# Fitting an antibody to pyridoxine/pyridoxamine 5'-phosphate oxidase

A loop tryptophan stands out at this site on *Streptomyces* pyridoxine/pyridoxamine 5'-phosphate oxidase, among hydrophobic residues, several charged side chains and a run of prolines. The binder is an antibody Fv. All structures and binding outcomes here are computed, and none is measured.

Target sequence: MTPFGGFDSVTTSLLDDKNFATLATVNPDGGPQTSVVWYVREGDTVLISVTANRKKARNIERDPRVSLAVFDLSNPYRSAEIRGTAELLPDPDKVLPKRLSQRYLGEDPPPETASRLIVRITPERVNGFTV

Starting Fv: VH: EVQLVESGGGLVQPGGSLRLSCAASGFTFSDYYIHWVRQAPGKGLEWVASIYPKESFTSYADSVKGRFTISADTSKNTAYLQMNSLRAEDTAVYYCARRTRPFPDDDTPPQVGSYWGQGTLVTVSS VL: DIQMTQSPSSLSASVGDRVTITCRASQSIVIYLAWYQQKPGKAPKLLIYSASTLQSGVPSRFSGSRSGTDFTLTISSLQPEDFATYYCQQEGDRGTFGQGTKVEIK

Backbone model:
């Protein structure tokens, strides 16, 4: 497999805009599970916050293959598919939910008791579109 | 049918206290944020406080923080606003509401819709 | 907190006019803005949520749009029942409101 060489400028711009992403994970029976998520780009990775007991977190722990689709809210012809491998990282201080809430709502999230994990997606293939 | 009914408004002197109630029905009370919003006579709407009853998560506007306490009794499907150290500028109609909340943090149930009580008047006057 | 700057504070219009009300957020809130209508003595009524989604039962003459942090409520052909005060509200948990726009009969 050819190594991923980093996001190009079009994909970087799309990810740095405040869009919504659809995350696909693999269920135990091999079928897909999708959900809409907030995200943030960190270098050549994409970060998503999840609670540890949700289906997507359990799916990733068992099978780290993921796909992420993002499109421009105001122009759906501007889009990307990011296929890659996810890893689950601890977030005991809940830094990522705070970062995401500030990015999307301009405020801190309410307090919560659930444990949080960072899903860090390392891309292996990016299929981008621009018009 | 989702319903919210406020009660407990009245006339109170500056520095006094009053407790408002918001009785809820027609939904699973503990699963939804409940908000208090007030409107002074002839003025606009002002958010006051919010609670998520399941976890007792609360937030307050700066204008009331330290003086007002929001709480909930899930066994009675009722939210409360305890108002202490009342001032003339707290004079308002107080609404309780359940409203649409941002959805793509899928760790909380989706909260859609807009439901308001009819309001209860609080007058702070000497 | 996010400041919601709403304009104009009031306007006069005739039945049939196109009316435009704007609301600017002091920071990005993406699409998370609601519009309400309020008549004297009544609780606010939701018209638009998530910037542009029409609430069930609201007439199609109401629409919402967004450009960056600027949000617009449009009434395409004003009706007698539309004379009211309109508010924007950011949809975060702190839920701050704009100052309101009173729409009056000319």
């Amino acid at each position: 497999m050819t190594p991923f060489g980093g996001f190009d400028s079009v994909t970087t711009s799309l990810l740095d805009d405040k869009n919504f992403a659809t995350l696909a994970t693999v269920n135990p029976d091999g079928g897909p599970q999708t959900s809409v998520v907030w995200y943030v780009r960190e270098g050549d990775t994409v970060l998503i916050s999840v609670t540890a007991n949700r289906k997507k977190a359990r799916n990733i722990e068992r099978d780290p293959r993921v796909s992420l689709a993002v499109f421009d809210l105001s122009n759906p012809y501007r889009s990307a598919e990011i296929r890659g491998t996810a890893e689950l990282l601890p977030d005991p201080d809940k830094v990522l939910p705070k970062r995401l809430s500030q990015r999307y709502l301009g405020e801190d999230p309410p307090p919560e008791t659930a444990s949080r994990l960072i899903v860090r997606i390392t891309p292996e293939r990016v299929n981008g579109f621009t018009v | 049918e989702v319903q919210l009914v406020e009660s407990g408004g009245g006339l109170v002197q500056p520095g006094g206290s009053l407790r408002l109630s918001c009785a809820a029905s027609g939904f699973t009370f503990s699963d939804y944020y409940i908000h208090w919003v007030r409107q002074a006579p002839g003025k606009g709407l002002e958010w006051v406080a919010s609670i998520y009853p399941k976890e007792s998560f609360t937030s307050y506007a700066d204008s009331v923080k330290g003086r007002f306490t929001i709480s909930a009794d899930t066994s009675k499907n009722t939210a409360y606003l305890q108002m202490n150290s009342l001032r003339a500028e707290d004079t308002a109609v107080y609404y309780c509401a359940r409203r649409t909340r941002p959805f793509p943090d899928d760790d909380t149930p989706p909260q859609v819709g807009s439901y308001w009580g009819q309001g209860t008047l609080v007058t702070v006057s000497s | 907190d996010i400041q919601m700057t709403q304009s104009p504070s009031s306007l006069s219009a005739s039945v049939g006019d196109r009316v435009t009300i704007t609301c600017r957020a002091s920071q990005s809130i993406v699409i998370y803005l609601a519009w309400y209508q309020q008549k004297p003595g009544k609780a606010p009524k939701l018209l638009i949520y998530s910037a542009s989604t029409l609430q069930s039962g609201v007439p199609s003459r109401f629409s919402g749009s967004r450009s960056g942090t600027d949000f617009t409520l449009t009434i395409s052909s004003l009706q007698p029942e539309d004379f009211a005060t309109y508010y924007c509200q950011q949809e975060g948990d702190r839920g701050t409101f704009g100052q309101g726009t009173k729409v009056e009969i000319k």

Numbering is sequential along each chain, with no antibody scheme. At the start, light-chain Y32 and heavy-chain P104 rest against that tryptophan, target W38, while CDR-H3 aspartates pair with target R54 and K56. Each round makes substitutions in the working design, the best so far, and is compared with it.

## 1. What does heavy-chain F57S / light-chain R94H do?

The variant ranks far lower and is dropped. Heavy-chain F57 lay against target P111 and E112, whereas light-chain R94 only grazed target E107. Losing the aromatic ring is a plausible cost, but the variant has no reliable pose to inspect.

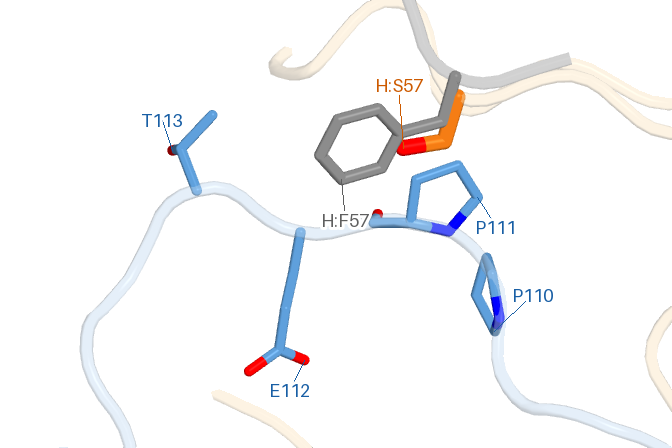
Heavy-chain F57S is overlaid on the earlier pose, with the old side chain gray, the new one orange and target P110 to T113 blue. The close-ups each come from a single predicted structure, whose polar contacts are dashed; the text counts only contacts that most of the models share.

## 2. How does heavy-chain R99K / light-chain D93H fare?

It is a better predicted binder and becomes the working design. In CDR-L3, D93 held a negative charge near target E107. Histidine keeps the backbone hydrogen bond to that glutamate and adds another hydrogen bond and packing. Relief of repulsion may explain the gain, though heavy-chain position 99, with no stable contact before or after, could contribute indirectly. Elsewhere, heavy-chain F103 meets target V36, and heavy-chain D106 loses its salt bridge to target R54.

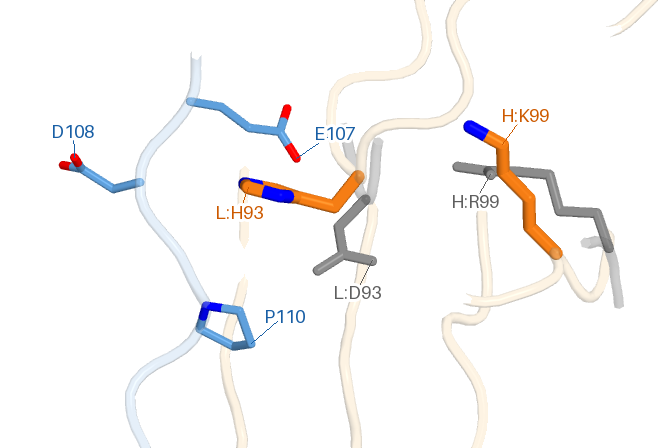
Light-chain D93H and heavy-chain R99K appear with target E107, D108 and P110.

## 3. What follows from heavy-chain F103W/P109G?

The calculation favors the pair, and both are kept. In CDR-H3, tryptophan lies against target V36 as phenylalanine did, while position 109 makes no lasting contact either way. Light-chain Q90 gains a hydrogen bond to the backbone of target L105. The larger ring or a more flexible loop might improve the fit.

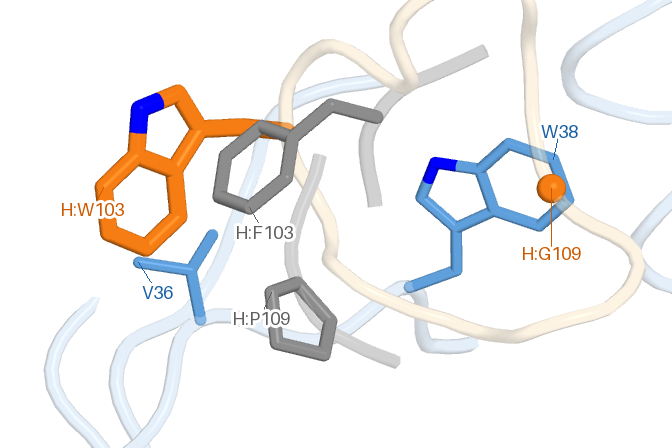
Heavy-chain F103W/P109G is shown with target V36 and W38.

## 4. Where does heavy-chain T58V/S59E rank?

It ranks lower and is set aside. These CDR-H2 positions lose their faint contacts with target P111 and P110. The cost may lie elsewhere, since heavy-chain D107 loses its salt bridge to target R54 and light-chain Q90 its hydrogen bond to target L105.

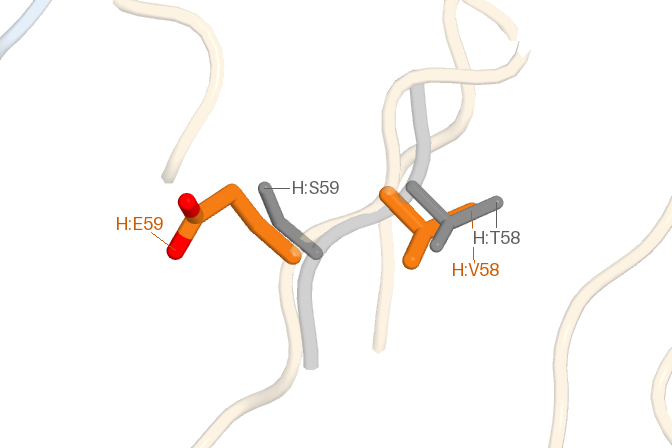
Heavy-chain T58V/S59E is shown with the old binder overlaid on the new pose and no target residue close enough to draw.

## 5. What happens with heavy-chain Y33W/T108V?

Predicted binding is weaker, so neither stays. Heavy-chain W33 packs against target P110 and P111, where tyrosine only brushed P110. However, heavy-chain V108 moves from target P110 and E112 to V36 and V37, and lacks the hydroxyl for threonine's hydrogen bond to target R116. Heavy-chain D106 also loses its salt bridge to that arginine, so polar losses may outweigh the new packing.

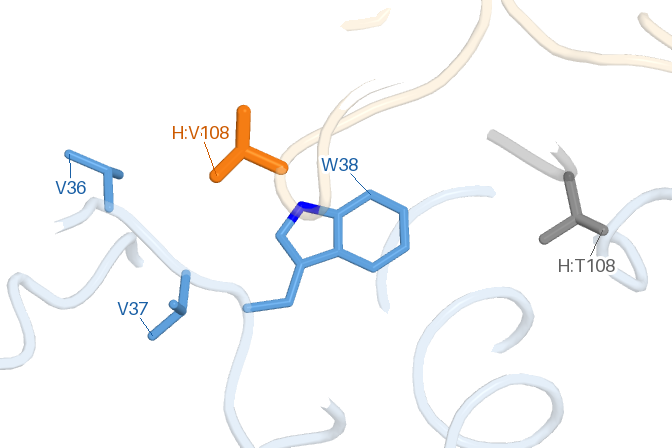
Heavy-chain T108V appears with target V36, V37 and W38, the old binder overlaid on the new pose.

## 6. How does heavy-chain F57A / light-chain S28Q compare?

It is a poorer predicted binder and is dropped. Light-chain Q28 keeps serine's contact with target K18. Heavy-chain F57 packed against target E112, but alanine merely skims target P111. Together with round 1, this suggests that the ring is useful, though neither round isolates it.

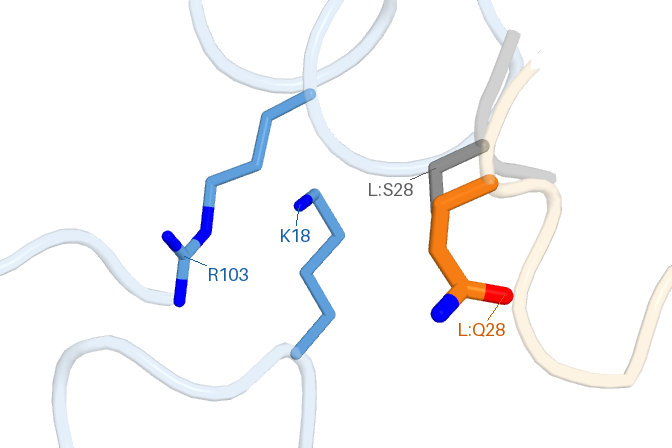
Light-chain S28Q is drawn beside target K18 and R103.

## 7. What comes of heavy-chain S114A / light-chain Y32F?

The variant ranks higher, and both substitutions carry forward. In CDR-L1, F32 still packs against target F20, W38 and L105, giving up tyrosine's hydrogen bond to W38 and its contact with target Y104. This hydrophobic patch may prefer a ring without a hydroxyl to bury. Heavy-chain position 114 has no stable target contact in either form, but an indirect effect remains possible.

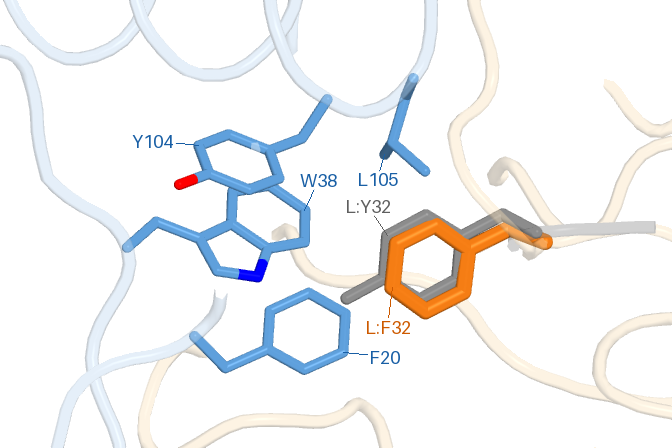
Light-chain Y32F sits among target F20, W38, Y104 and L105.

## 8. What does heavy-chain Y33I / light-chain G92D do?

The calculation strongly disfavors it, and it is discarded. Heavy-chain Y33 lightly touched target P110, as light-chain G92 did target L105 and E107. Aspartate could crowd that spot or repel the glutamate, but no dependable pose emerges to confirm either idea.

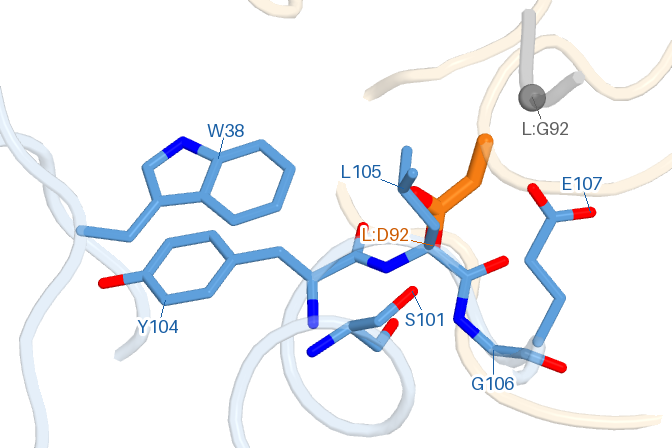
Light-chain G92D is overlaid on the earlier pose near target W38, L105 and E107.

## 9. How does heavy-chain D105S / light-chain V30A fare?

It is predicted to bind much more weakly and is not kept. Heavy-chain D105 formed salt bridges with target R54 and K56, which serine trades for a hydrogen bond to the backbone of target V36. Light-chain A30 hardly reaches target K18 and Y104, where valine packed. Lost charge pairing and lost packing could both matter.

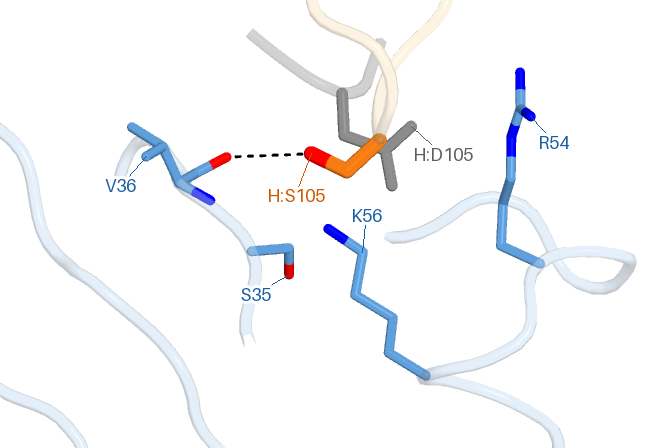
Heavy-chain D105S appears with target S35, V36, R54 and K56.

## 10. Where does light-chain S28T/V30I rank?

It ranks far lower, leaving the working design unchanged. In CDR-L1, I30 retains contact with target K18 and Y104, while T28 only grazes K18. Farther away, heavy-chain D105 and D106 lose salt bridges to target R54 and R116, respectively, and heavy-chain K54 approaches the like-charged target R54. The local contacts explain little, but the added bulk may shift the whole Fv.

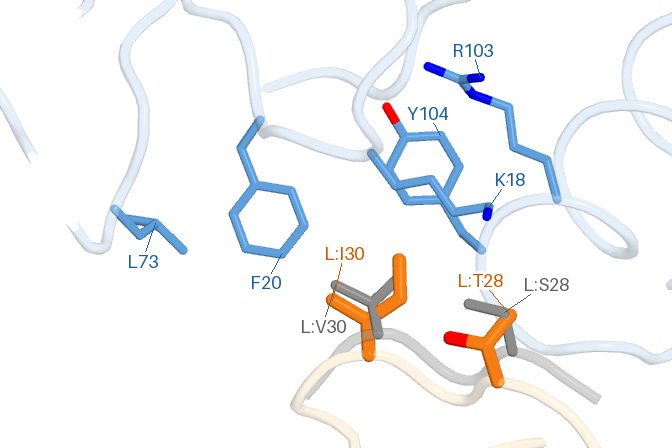
Light-chain S28T/V30I is shown with target K18, F20 and Y104.

## 11. What happens with heavy-chain D107E / light-chain G92L?

The result is a far poorer predicted binder and is dropped. Heavy-chain D107 paired with target R54, and glutamate keeps the charge on a longer arm. Leucine adds bulk where light-chain G92 skimmed target L105 and E107. As in round 8, no trustworthy pose is found, which hints that this glycine's position has little room.

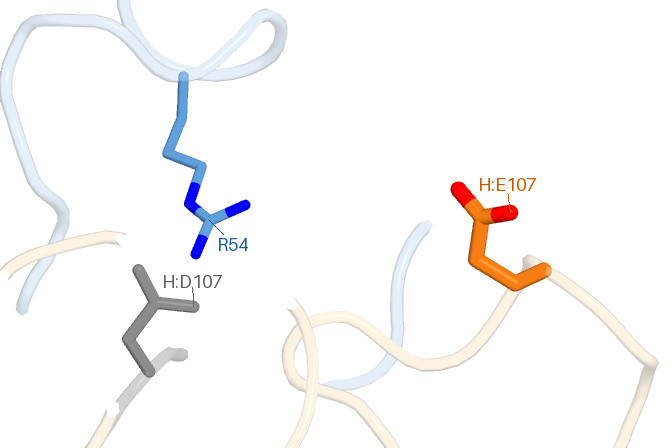
Heavy-chain D107E is overlaid on the earlier pose beside target R54.

## 12. What follows from heavy-chain P110I / light-chain H93Y?

Predicted binding is much worse, and neither is retained. Heavy-chain I110 packs against target W38 and L105 as proline did, yet other CDR-H3 contacts with target F20, W38 and R116 disappear. Proline's rigidity may therefore shape the loop. Light-chain Y93 keeps the backbone hydrogen bond to target E107 but loses histidine's additional bond and its packing against target E107 and P109.

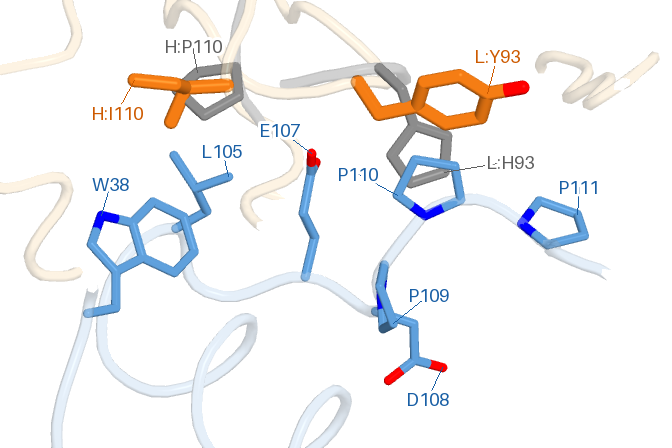
Heavy-chain P110I and light-chain H93Y appear with target W38, L105 and E107 to P111.

## 13. How does heavy-chain P110L / light-chain H93Y compare?

This pair also ranks far lower and is dropped. Heavy-chain L110 loses proline's hold on target W38 and L105. Light-chain Y93 lies against target P109 and P110 but again keeps only the backbone bond to target E107. Because both rounds replace proline and histidine together, their costs cannot be separated.

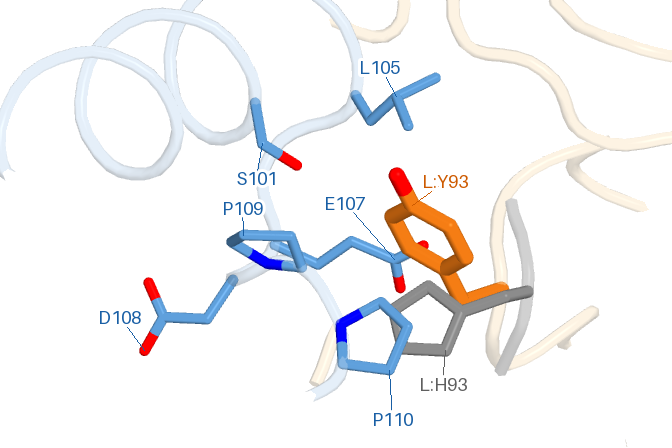
Light-chain H93Y is drawn with target E107, P109 and P110.

## 14. What comes of heavy-chain W103F/D106Q?

It is strongly disfavored by the calculation and set aside. Heavy-chain W103 spanned target F20 and V36, whereas phenylalanine reaches only F20. Neutral heavy-chain Q106 rests against target W38 in place of aspartate's salt bridge to target R116, and heavy-chain P104 leaves that tryptophan. The smaller ring and the missing charge are both plausible causes.

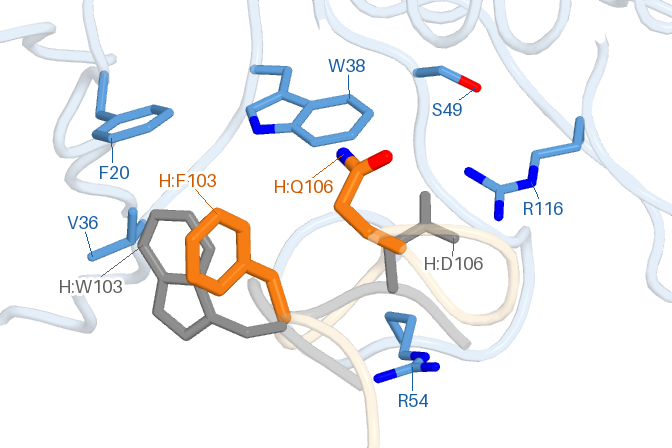
Heavy-chain W103F/D106Q appears with target F20, V36, W38 and R116.

## 15. What does heavy-chain T58R/D105T do?

The variant is predicted to bind worse and is not kept. Heavy-chain R58 only brushes target P111, as threonine did. Heavy-chain T105 contacts target S35 and the V36 backbone but gives up the salt bridges to target R54 and K56. As in round 9, a hydroxyl seems a poor replacement for the charge. Light-chain H93 also loses a hydrogen bond to target E107.

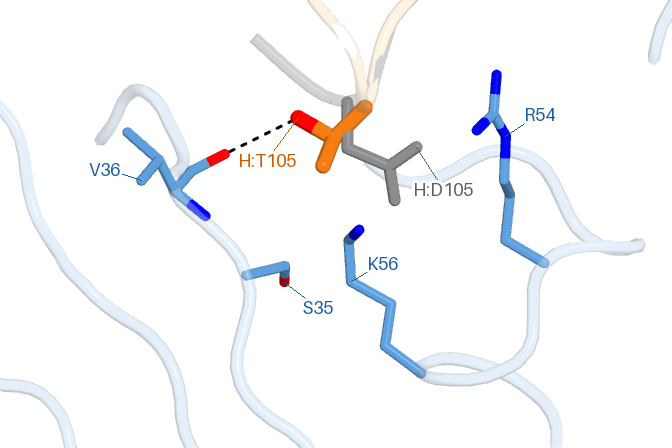
Heavy-chain D105T is shown with target S35, V36, R54 and K56.

## 16. How does heavy-chain S59G / light-chain F32L fare?

It ranks much lower, so the working design stands. Light-chain L32 still meets target F20 and L105 but misses W38, which also loses heavy-chain P104. A flat aromatic ring may cover this patch better than a branched side chain. Heavy-chain G59 gives up only a faint contact with target P110, though it could also loosen CDR-H2.

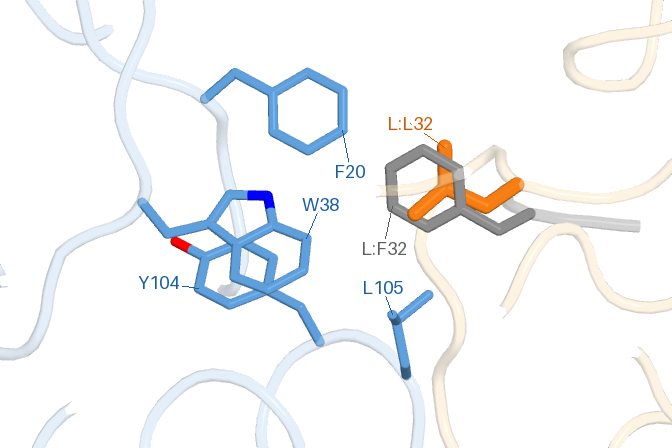
Light-chain F32L sits among target F20, W38, Y104 and L105.

## 17. What happens with heavy-chain P104D/T108H?

Predicted binding is far weaker, and the pair is discarded. Heavy-chain D104 exchanges proline's packing against target V36 and W38 for a salt bridge to target K56. Heavy-chain H108 stays against target P110 and adds a hydrogen bond to target E112. Meanwhile, heavy-chain D106 and D107 lose their salt bridges to target R116 and R54. The new polar contacts apparently cannot repay these losses.

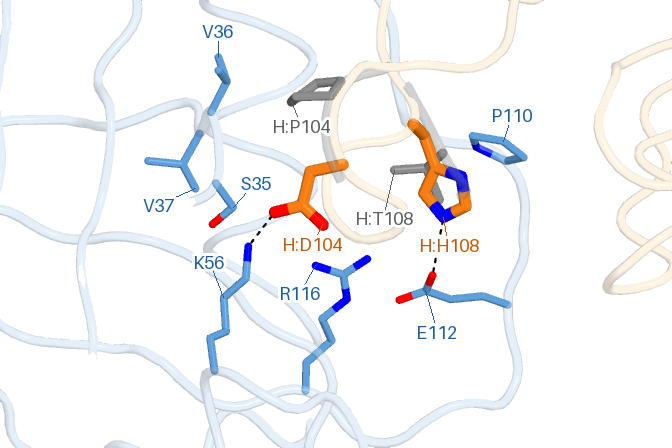
Heavy-chain P104D/T108H appears with target V36, K56, P110, E112 and R116.

## What this target wants from a binder

The best design comes from round 7 and carries heavy-chain R99K/F103W/P109G/S114A and light-chain Y32F/D93H. It ranks far higher than the start, and its interface is predicted with confidence.

Final Fv: VH: EVQLVESGGGLVQPGGSLRLSCAASGFTFSDYYIHWVRQAPGKGLEWVASIYPKESFTSYADSVKGRFTISADTSKNTAYLQMNSLRAEDTAVYYCARKTRPWPDDDTGPQVGAYWGQGTLVTVSS VL: DIQMTQSPSSLSASVGDRVTITCRASQSIVIFLAWYQQKPGKAPKLLIYSASTLQSGVPSRFSGSRSGTDFTLTISSLQPEDFATYYCQQEGHRGTFGQGTKVEIK

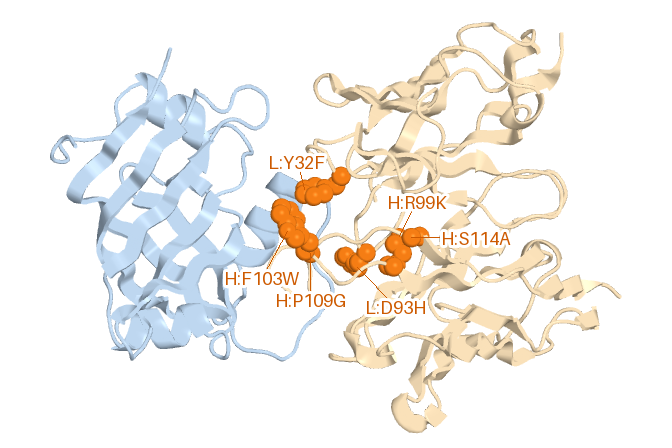
The whole final complex shows the target in pale blue, the binder in pale orange and the side chains that differ from the start as orange spheres.

Since substitutions came in pairs, preferences at single positions are inferences. Over target F20, V36, W38 and L105, the predictions favor aromatic rings at light-chain F32 and heavy-chain W103, supported by heavy-chain prolines P104 and P110. Opposite target R54, K56 and R116, they favor the heavy-chain aspartates D105, D106 and D107. They also favor hydrogen bonding from light-chain H93 to target E107, the ring of heavy-chain F57 along target P110 to E112, and a medium-sized light-chain V30 against target K18 and Y104.

The calculations argue against placing negative charge beside target E107, enlarging light-chain G92, shrinking the aromatic contacts, neutralizing heavy-chain D105 or D106, and replacing the prolines that rest on target W38.